Interviewer: What surface does this antibody Fv cover?

Designer: A patch of helix, strand and N-terminal loop on a BRCT domain-containing protein from a Rhodospirillaceae bacterium. Every structure and outcome here is computed, not measured.

Interviewer: The target reads: MAGKTLVFTGTLTAMGRAEAKMQAERYGARVSNTISKKTDYLIAGEAAGSKATKAQQLGITILSEEEWISLLDDYSS

The starting antibody reads: VH: QVQLVQSGAEVRKPGASVKVSCKASGDNFRHYQISWVRQAPGQGLEWMGGIFPINGTTNYAQAFQGRVTITANESTSTAYMELSSLRSEDTAIYYCARGRFFDLRFDYWGAGTLVTVSS VL: DIQMTQSPSTLSASIGDRVTITCRASEGIEKLLAWYQQKPGKAPKLLIYKADTLESGAPSRFSGSGSGTDFTLTISSLQPDDFATYYCQQYRSNPLTFGGGTKLEIK

The two are predicted to dock like this:
């Protein structure tokens, strides 16, 4: 994930936001609280709201929490 | 071992469409991006677009927006690229290539599919 | 779109030569750059990613350097197997873009 900017939004039910941020940063990502044209990926939990809408408008790739957790397995091995 | 096996050569007339397949062997098809890259005779590499099979998200190069459709079937580990409104300039070898979800360098490539568009 | 400019477009060299190929990005891409080798009639093969990390199985005579906009691929001592076309590719942002290629020919 080196050099990529991630945003987490909504309610994460399987992994807390602090843990999700720590895992992303462990693999070289930057985590931001705001979505912008510089955002590479949005990880959307439940009730993601206006950030998910803005990601669609900006063409930013959106992942669910389950997809995020599944993809992390590729980095732990 | 990872292999990307592409469908065979195609011949089309201008205005037609073509659909090329790319079957991945190996684990975790849904965790990769499958991209399509073309190369016209004697020319360089041109990224057309890609798909993330995990959720079906696609990204297309602007030059192909509206003409290219990329799909994937997780159960068969197969990606597809369909190019419509073909022109003679679309004559090229079409490669599929695999990248990691967050790191879109291409570590495995198919052997390519020649598509010839002629009157 | 981020344009990738390679130079030279063609390079003639002899076995044993040190060869350097350059790639410039139209805007900063950090180290998110890959190098590929392509032989006639074959698919490209990944050599280097993150600008300077050698792909598993690639020969150690290949090395990469650079960050931001200016990048180089170096072959320390050219071998017969190295005569091919080389492409850089940025993976900073969509659309993913390639350089125009450098054809390395026998002198």
């Amino acid at each position: 994930m080196a050099g990529k900017t991630l945003v987490f939004t909504g309610t994460l039910t399987a992994m807390g936001r602090a843990e999700a941020k720590m895992q992303a940063e462990r693999y070289g990502a930057r985590v931001s609280n705001t979505i912008s044209k510089k955002t590479d990926y949005l990880i959307a939990g439940e009730a993601a709201g206006s950030k998910a809408t803005k990601a669609q408008q900006l063409g930013i790739t959106i992942l669910s929490e389950e997809e995020w957790i599944s993809l992390l397995d590729d980095y732990s091995s | 071992q990872v292999q990307l096996v592409q469908s065979g050569a195609e011949v089309r007339k201008p205005g037609a469409s073509v659909k090329v397949s790319c079957k991945a062997s190996g684990d975790n098809f849904r965790h990769y991006q499958i991209s399509w890259v073309r190369q016209a005779p004697g020319q360089g590499l041109e990224w057309m677009g890609g798909i993330f099979p995990i959720n079906g998200t696609t990204n297309y190069a602007q030059a192909f927006q509206g003409r290219v459709t990329i799909t994937a079937n997780e159960s068969t580990s197969t990606a597809y690229m369909e190019l419509s409104s073909l022109r003679s300039e679309d004559t090229a070898i079409y490669y599929c290539a695999r990248g990691r979800f967050f790191d879109l360098r291409f570590d495995y490539w198919g052997a390519g599919t020649l598509v010839t568009v002629s009157s | 779109d981020i344009q990738m400019t390679q130079s030279p477009s063609t390079l003639s060299a002899s076995i044993g030569d040190r060869v350097t190929i350059t790639c410039r990005a139209s805007e900063g891409i950090e180290k998110l750059l890959a190098w590929y080798q392509q032989k006639p009639g074959k698919a490209p093969k990944l050599l280097i990613y993150k600008a300077d990390t050698l792909e598993s199985g690639a020969p150690s005579r290949f090395s990469g350097s650079g960050s931001g906009t200016d990048f180089t691929l170096t072959i320390s001592s050219l071998q017969p197997d190295d005569f091919a076309t080389y492409y850089c590719q940025q993976y900073r942002s969509n659309p993913l873009t390639f350089g125009g290629g450098t054809k390395l020919e026998i002198k």

Numbering is sequential along each chain. H: and L: mark heavy and light chains; target residues have no prefix.

H:F101 rests against Y41, L63 and L71, while H:D103 hydrogen-bonds to Y75 and M1's backbone. Could H:F101Y with H:D103S cost some grip?

Designer: Yes, the predicted grip loosens sharply, with no reliable placement. Serine may be unable to replace aspartate's bonds, though neither mutation is tested alone.

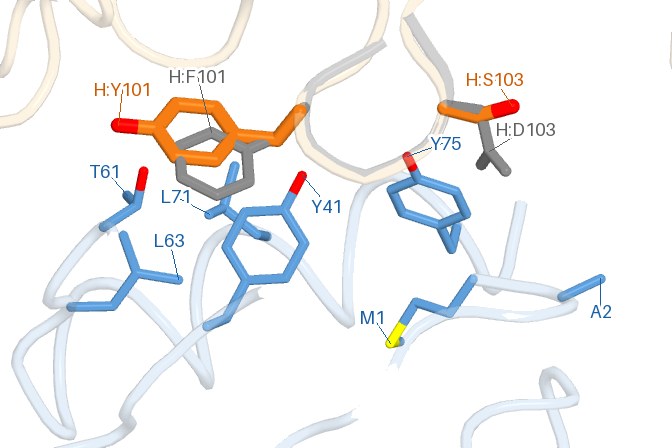
H:F101Y and H:D103S near M1, Y41 and Y75, with old side chains gray, new ones orange and target residues blue. Only one of the repeated predictions is pictured each time, with dashes for its possible hydrogen bonds; the text counts only contacts that most of the models share.

Interviewer: H:F101L changes that same phenylalanine, and H:T57A a residue grazing T61. Stronger or weaker?

Designer: Weaker, by prediction. The binding geometry is too uncertain to say why.

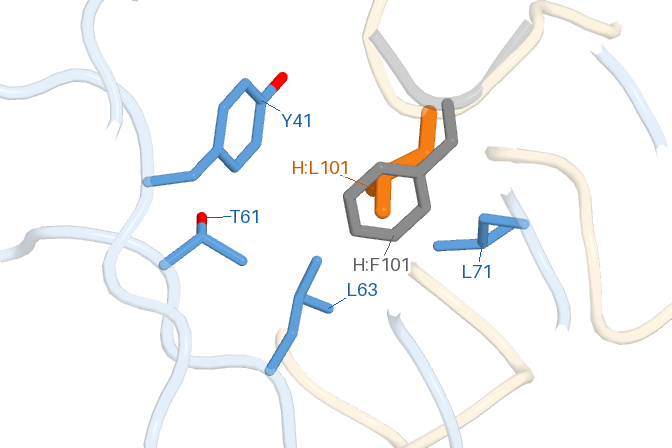
H:F101L near Y41, L63 and L71.

Interviewer: H:N55 hydrogen-bonds to E67 and I62's backbone; L:R92 bonds to G3 and K4 and salt-bridges D40. Claim: H:N55S with L:R92K binds better.

Designer: Disagree; it is predicted to bind far worse, with no dependable pose. The shorter side chains may miss their partners.

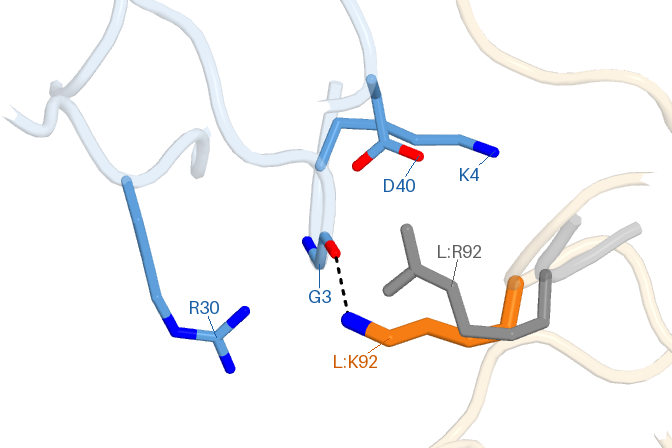
L:R92K near G3, K4 and D40.

Interviewer: H:G99S and H:R105Y alter CDR-H3 residues without lasting target contact. Could the grip suffer?

Designer: No, the modelled grip tightens, and this mutant becomes the current lead. Neither new residue engages the target, and hydrogen bonds to E67 and K4 disappear elsewhere, so contacts don't explain the gain.

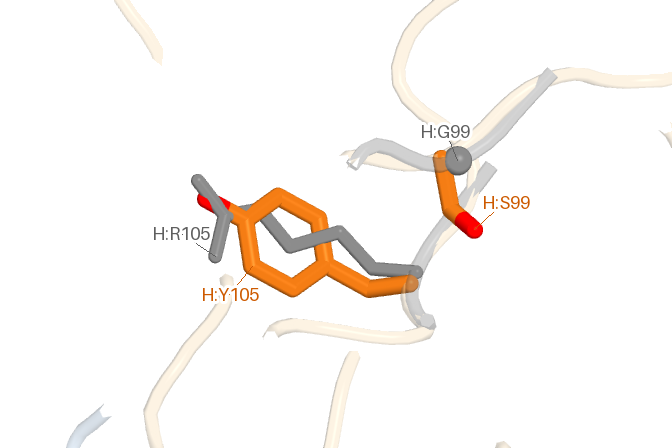
H:G99S and H:R105Y, with no target residue close enough to draw.

Interviewer: H:L104 brushes Y41, and L:L32 skims A2, G3 and K4. Is H:L104T with L:L32M stronger or weaker than the current lead?

Designer: Neither; predicted binding is about equal, so the lead stays. Methionine settles against G3 and K4, perhaps offsetting L:R92's lost bond to G3.

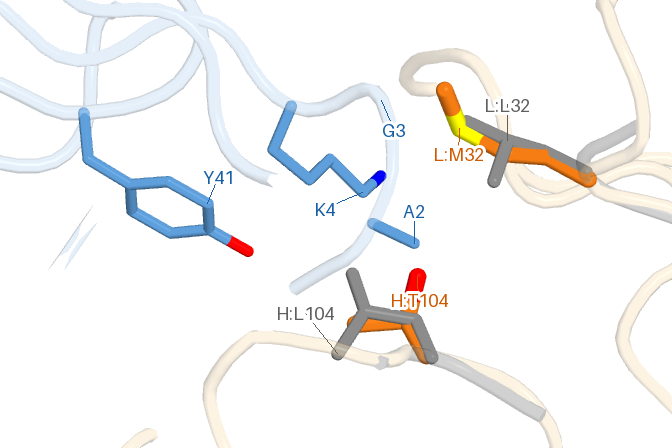
L:L32M and H:L104T near G3, K4 and Y41.

Interviewer: H:F101 now also meets T61, and L:Y91's backbone bonds to K4. Claim: H:F101I with L:Y91R improves binding.

Designer: Disagree; computed binding is far worse. Both backbone bonds survive, but isoleucine packs only against L71. Arginine bonds to A2 yet puts positive charge beside K4, and L:R92 loses D40. Charge repulsion is a plausible cause.

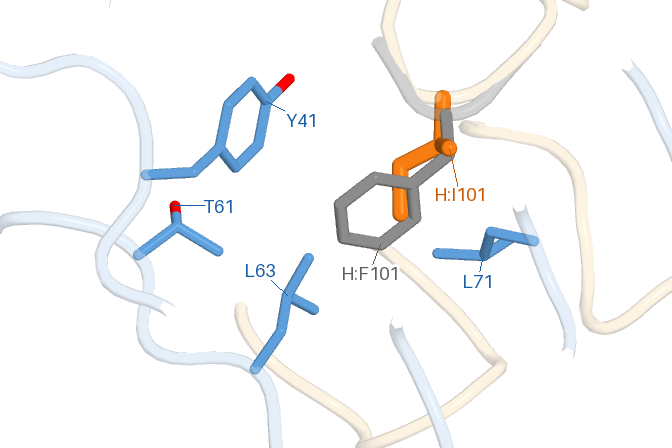
H:F101I near Y41, T61, L63 and L71.

Interviewer: H:R100 touches D74 and Y75; H:F102 nestles among M1, Y41, L63, W68, L71 and Y75. Could H:R100N with H:F102P loosen the hold?

Designer: Yes, the predicted hold loosens. Asparagine disengages, proline misses L63, W68 and L71, and H:D103 loses its bonds. Proline probably cannot fill this hydrophobic pocket.

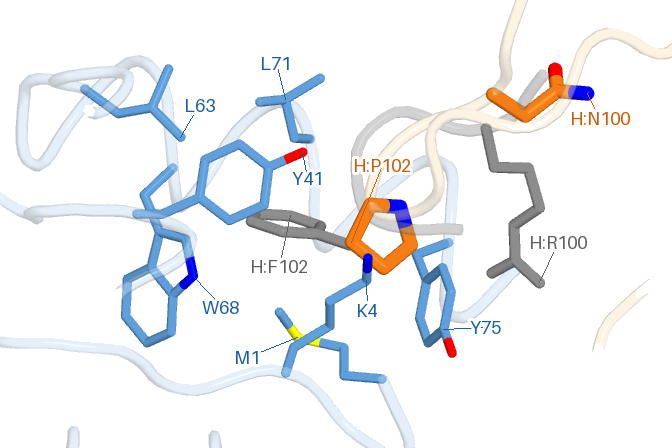
H:F102P and H:R100N near Y41, W68 and Y75.

Interviewer: H:F102L puts leucine in that pocket, while L:R92K replaces D40's partner. Stronger or weaker?

Designer: A weaker binder, as modelled. Leucine meets K4, A29, Y41 and Y75 but misses L63, W68 and L71, and lysine doesn't bridge to D40. Preserving hydrophobicity and charge seems insufficient without the shape.

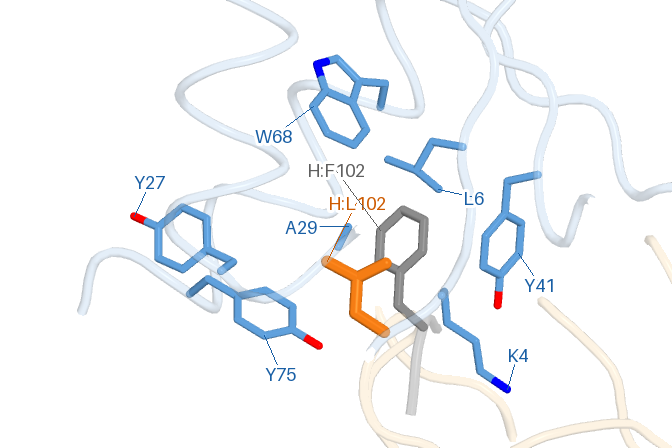
H:F102L near K4, A29, Y41 and Y75.

Interviewer: H:L104Y replaces the leucine brushing Y41, and L:E30D shortens the acid paired with target R30. Better binding: agree?

Designer: Disagree; the prediction is much worse. Tyrosine hydrogen-bonds to Y41, but the R30 salt bridge vanishes, probably beyond aspartate's reach.

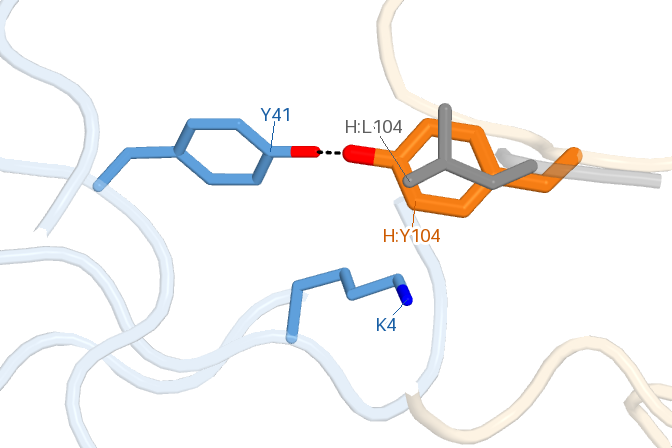
H:L104Y near K4 and Y41.

Interviewer: Neither H:Y32 nor H:F106 consistently touches the target. Could H:Y32Q with H:F106L cost grip?

Designer: No, the predicted grip tightens, making this the current lead. Both remain out of contact, but H:N55 regains its E67 bond and H:R100 salt-bridges D74, while H:H31 loses its D74 bond. The loops may settle differently.

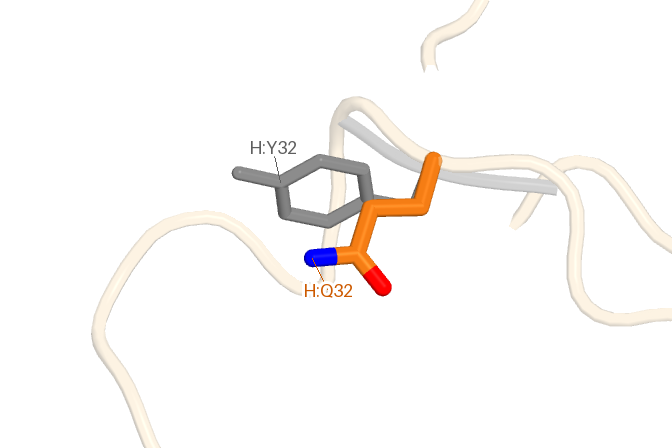
H:Y32Q, with no target residue close enough to draw.

Interviewer: H:F102N changes the pocket phenylalanine, and L:E30Q the partner of R30. Stronger or weaker?

Designer: Far weaker, by prediction. Asparagine retains only M1 and Y75, glutamine forms no salt bridge, and H:D103 loses bonds. Lost burial and lost charge pairing probably both contribute.

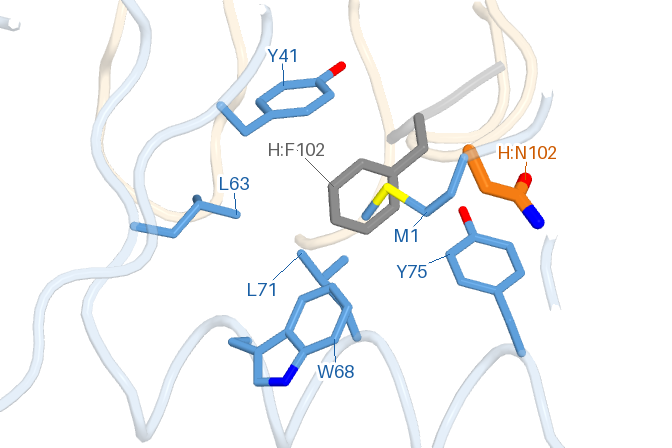
H:F102N near M1, W68 and Y75.

Interviewer: H:R100 holds D74 and Y75; H:F101 covers Y41, L63 and L71. Claim: H:R100W with H:F101T beats the current lead.

Designer: Disagree; it is computed as about equal and isn't kept. Tryptophan only grazes D74, while threonine keeps L71 and the backbone bond to Y41. Neither original side chain appears essential.

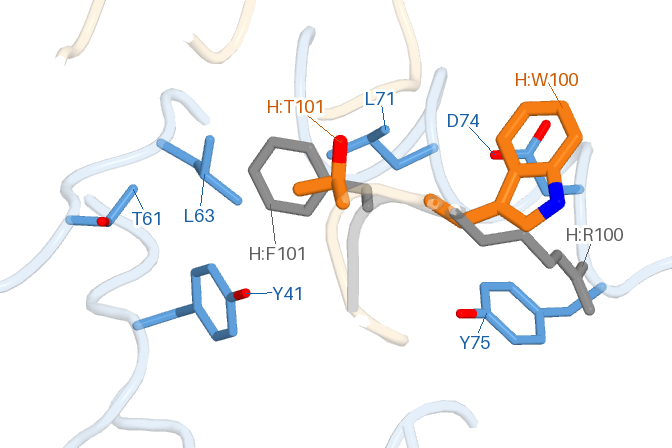
H:F101T and H:R100W near Y41, L71 and D74.

Interviewer: H:R30 skims S70, and H:D103 bonds to M1 and Y75. Could H:R30K with H:D103Y weaken the grip?

Designer: Yes, the expected grip loosens greatly, and no trustworthy pose emerges. Tyrosine may be too bulky for aspartate's polar niche.

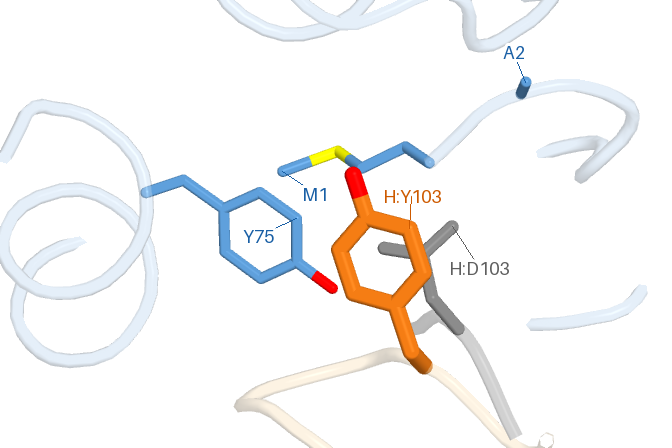
H:D103Y, overlaid on the earlier design's pose, near M1, A2 and Y75.

Interviewer: H:L104 lightly touches K4 and Y41; L:S93 has no stable partner. Is H:L104V with L:S93L stronger or weaker?

Designer: Weaker, in the model. Neither gains contacts, but H:R100 loses its salt bridge and L:R92 its bonds to G3 and K4, suggesting an indirect disturbance.

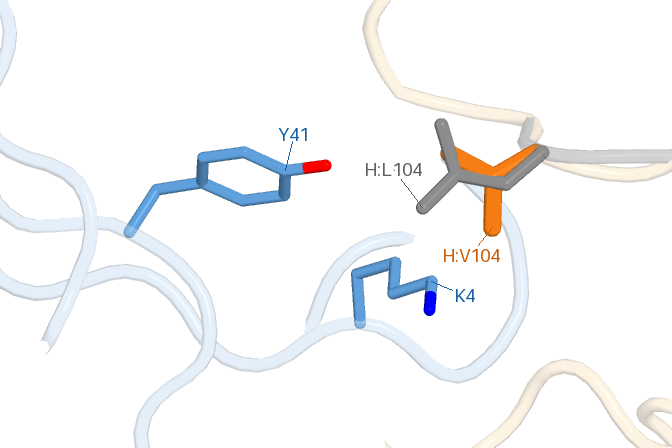
H:L104V near K4 and Y41.

Interviewer: H:L104P replaces that same leucine, and H:F101V the ring against Y41, L63 and L71. Claim: this mutant binds better.

Designer: Agree, it is predicted to, and becomes the current lead. Valine keeps L71 and the backbone bond to Y41, proline rests against K4, and H:H31 gains bonds to S70 and D74. Proline may steady the loop, but the credit cannot be separated.

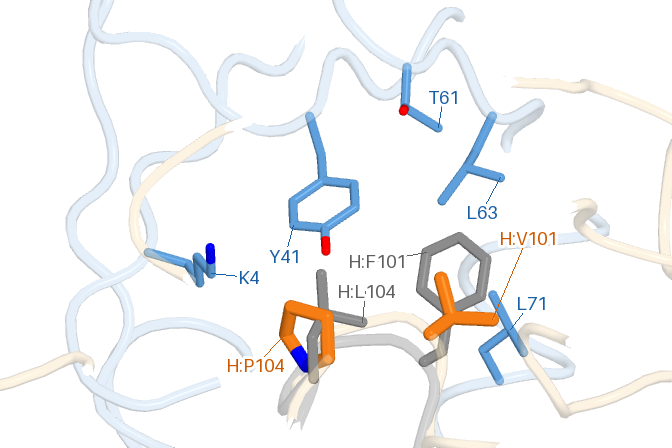
H:F101V and H:L104P near K4, Y41 and L71.

Interviewer: L:Y91 holds K4 through its backbone; L:N94 makes no regular contact. Could L:Y91D with L:N94L cost grip?

Designer: No, the modelled grip stays about the same, and the lead is unchanged. Aspartate keeps that backbone bond, which probably explains the tolerance.

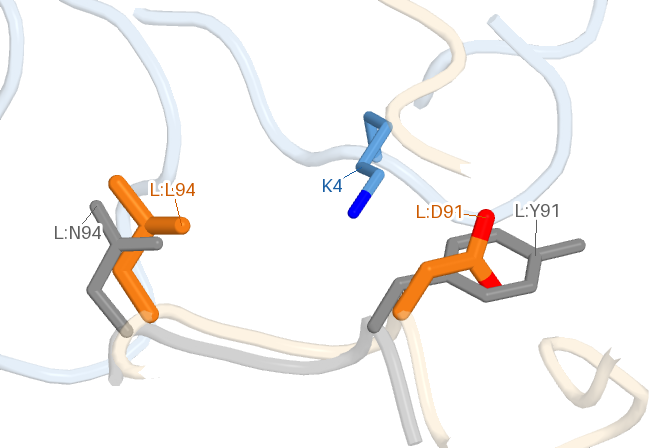
L:Y91D and L:N94L with K4.

Interviewer: L:Y91N changes that K4 partner again, while H:D103G removes the acid bonding M1 and Y75. Stronger or weaker?

Designer: Much weaker, as computed. Asparagine preserves the K4 bond, but glycine merely brushes Y75, so the missing carboxylate is the likelier cause.

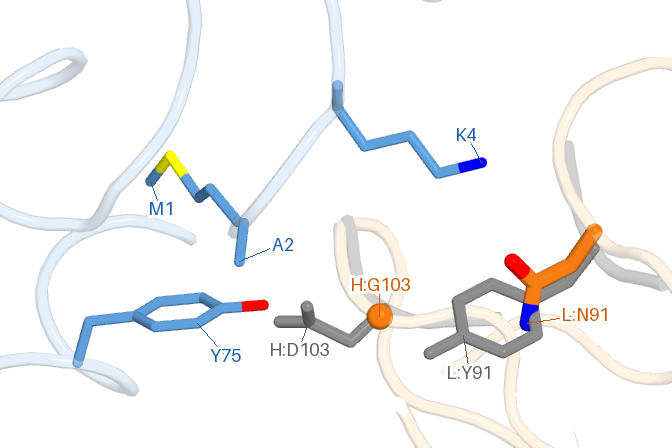
H:D103G and L:Y91N near M1, K4 and Y75.

Interviewer: L:Y91F with L:R92Y alters the pair holding G3, K4 and D40. Better than the current lead: agree?

Designer: Disagree; predicted binding is worse. Both backbones still bond to K4, but the G3 bond and D40 salt bridge disappear, presumably for want of arginine's charged tip.

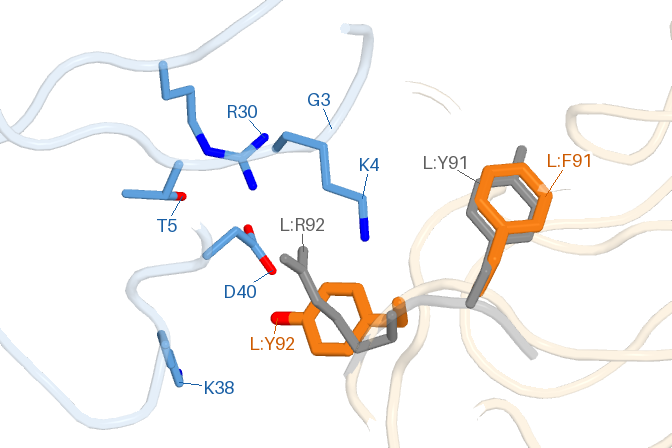
L:R92Y and L:Y91F near G3, K4 and D40.

Interviewer: Which design is best overall?

Designer: The one carrying H:G99S, H:R105Y, H:Y32Q, H:F106L, H:F101V and H:L104P. It is predicted to bind far better than the start, with a confidently modelled interface.

Its sequence is: VH: QVQLVQSGAEVRKPGASVKVSCKASGDNFRHQQISWVRQAPGQGLEWMGGIFPINGTTNYAQAFQGRVTITANESTSTAYMELSSLRSEDTAIYYCARSRVFDPYLDYWGAGTLVTVSS VL: DIQMTQSPSTLSASIGDRVTITCRASEGIEKLLAWYQQKPGKAPKLLIYKADTLESGAPSRFSGSGSGTDFTLTISSLQPDDFATYYCQQYRSNPLTFGGGTKLEIK

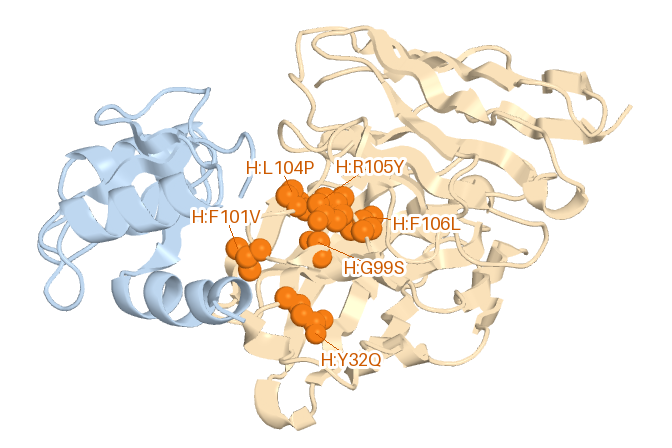
The final complex, with target pale blue, binder pale orange and changed side chains as orange spheres.

Interviewer: What does this target want from a binder?

Designer: The predictions favor phenylalanine at H:102 to fill the hydrophobic pocket, aspartate at H:103 for M1 and Y75, glutamate at L:30 to reach R30, and arginine at L:92 for D40. H:H31, H:I54 and H:N55 support these along the target's helix.

H:101 can be small and branched, keeping its backbone bond to Y41; valine there is favored alongside proline at H:104. The other gains come from positions without steady contact. Since mutations come in pairs, these assignments remain inferences, but the predictions argue against positive charge at L:91 beside K4, shortening or neutralizing L:E30 and L:R92, and replacing H:F102 or H:D103.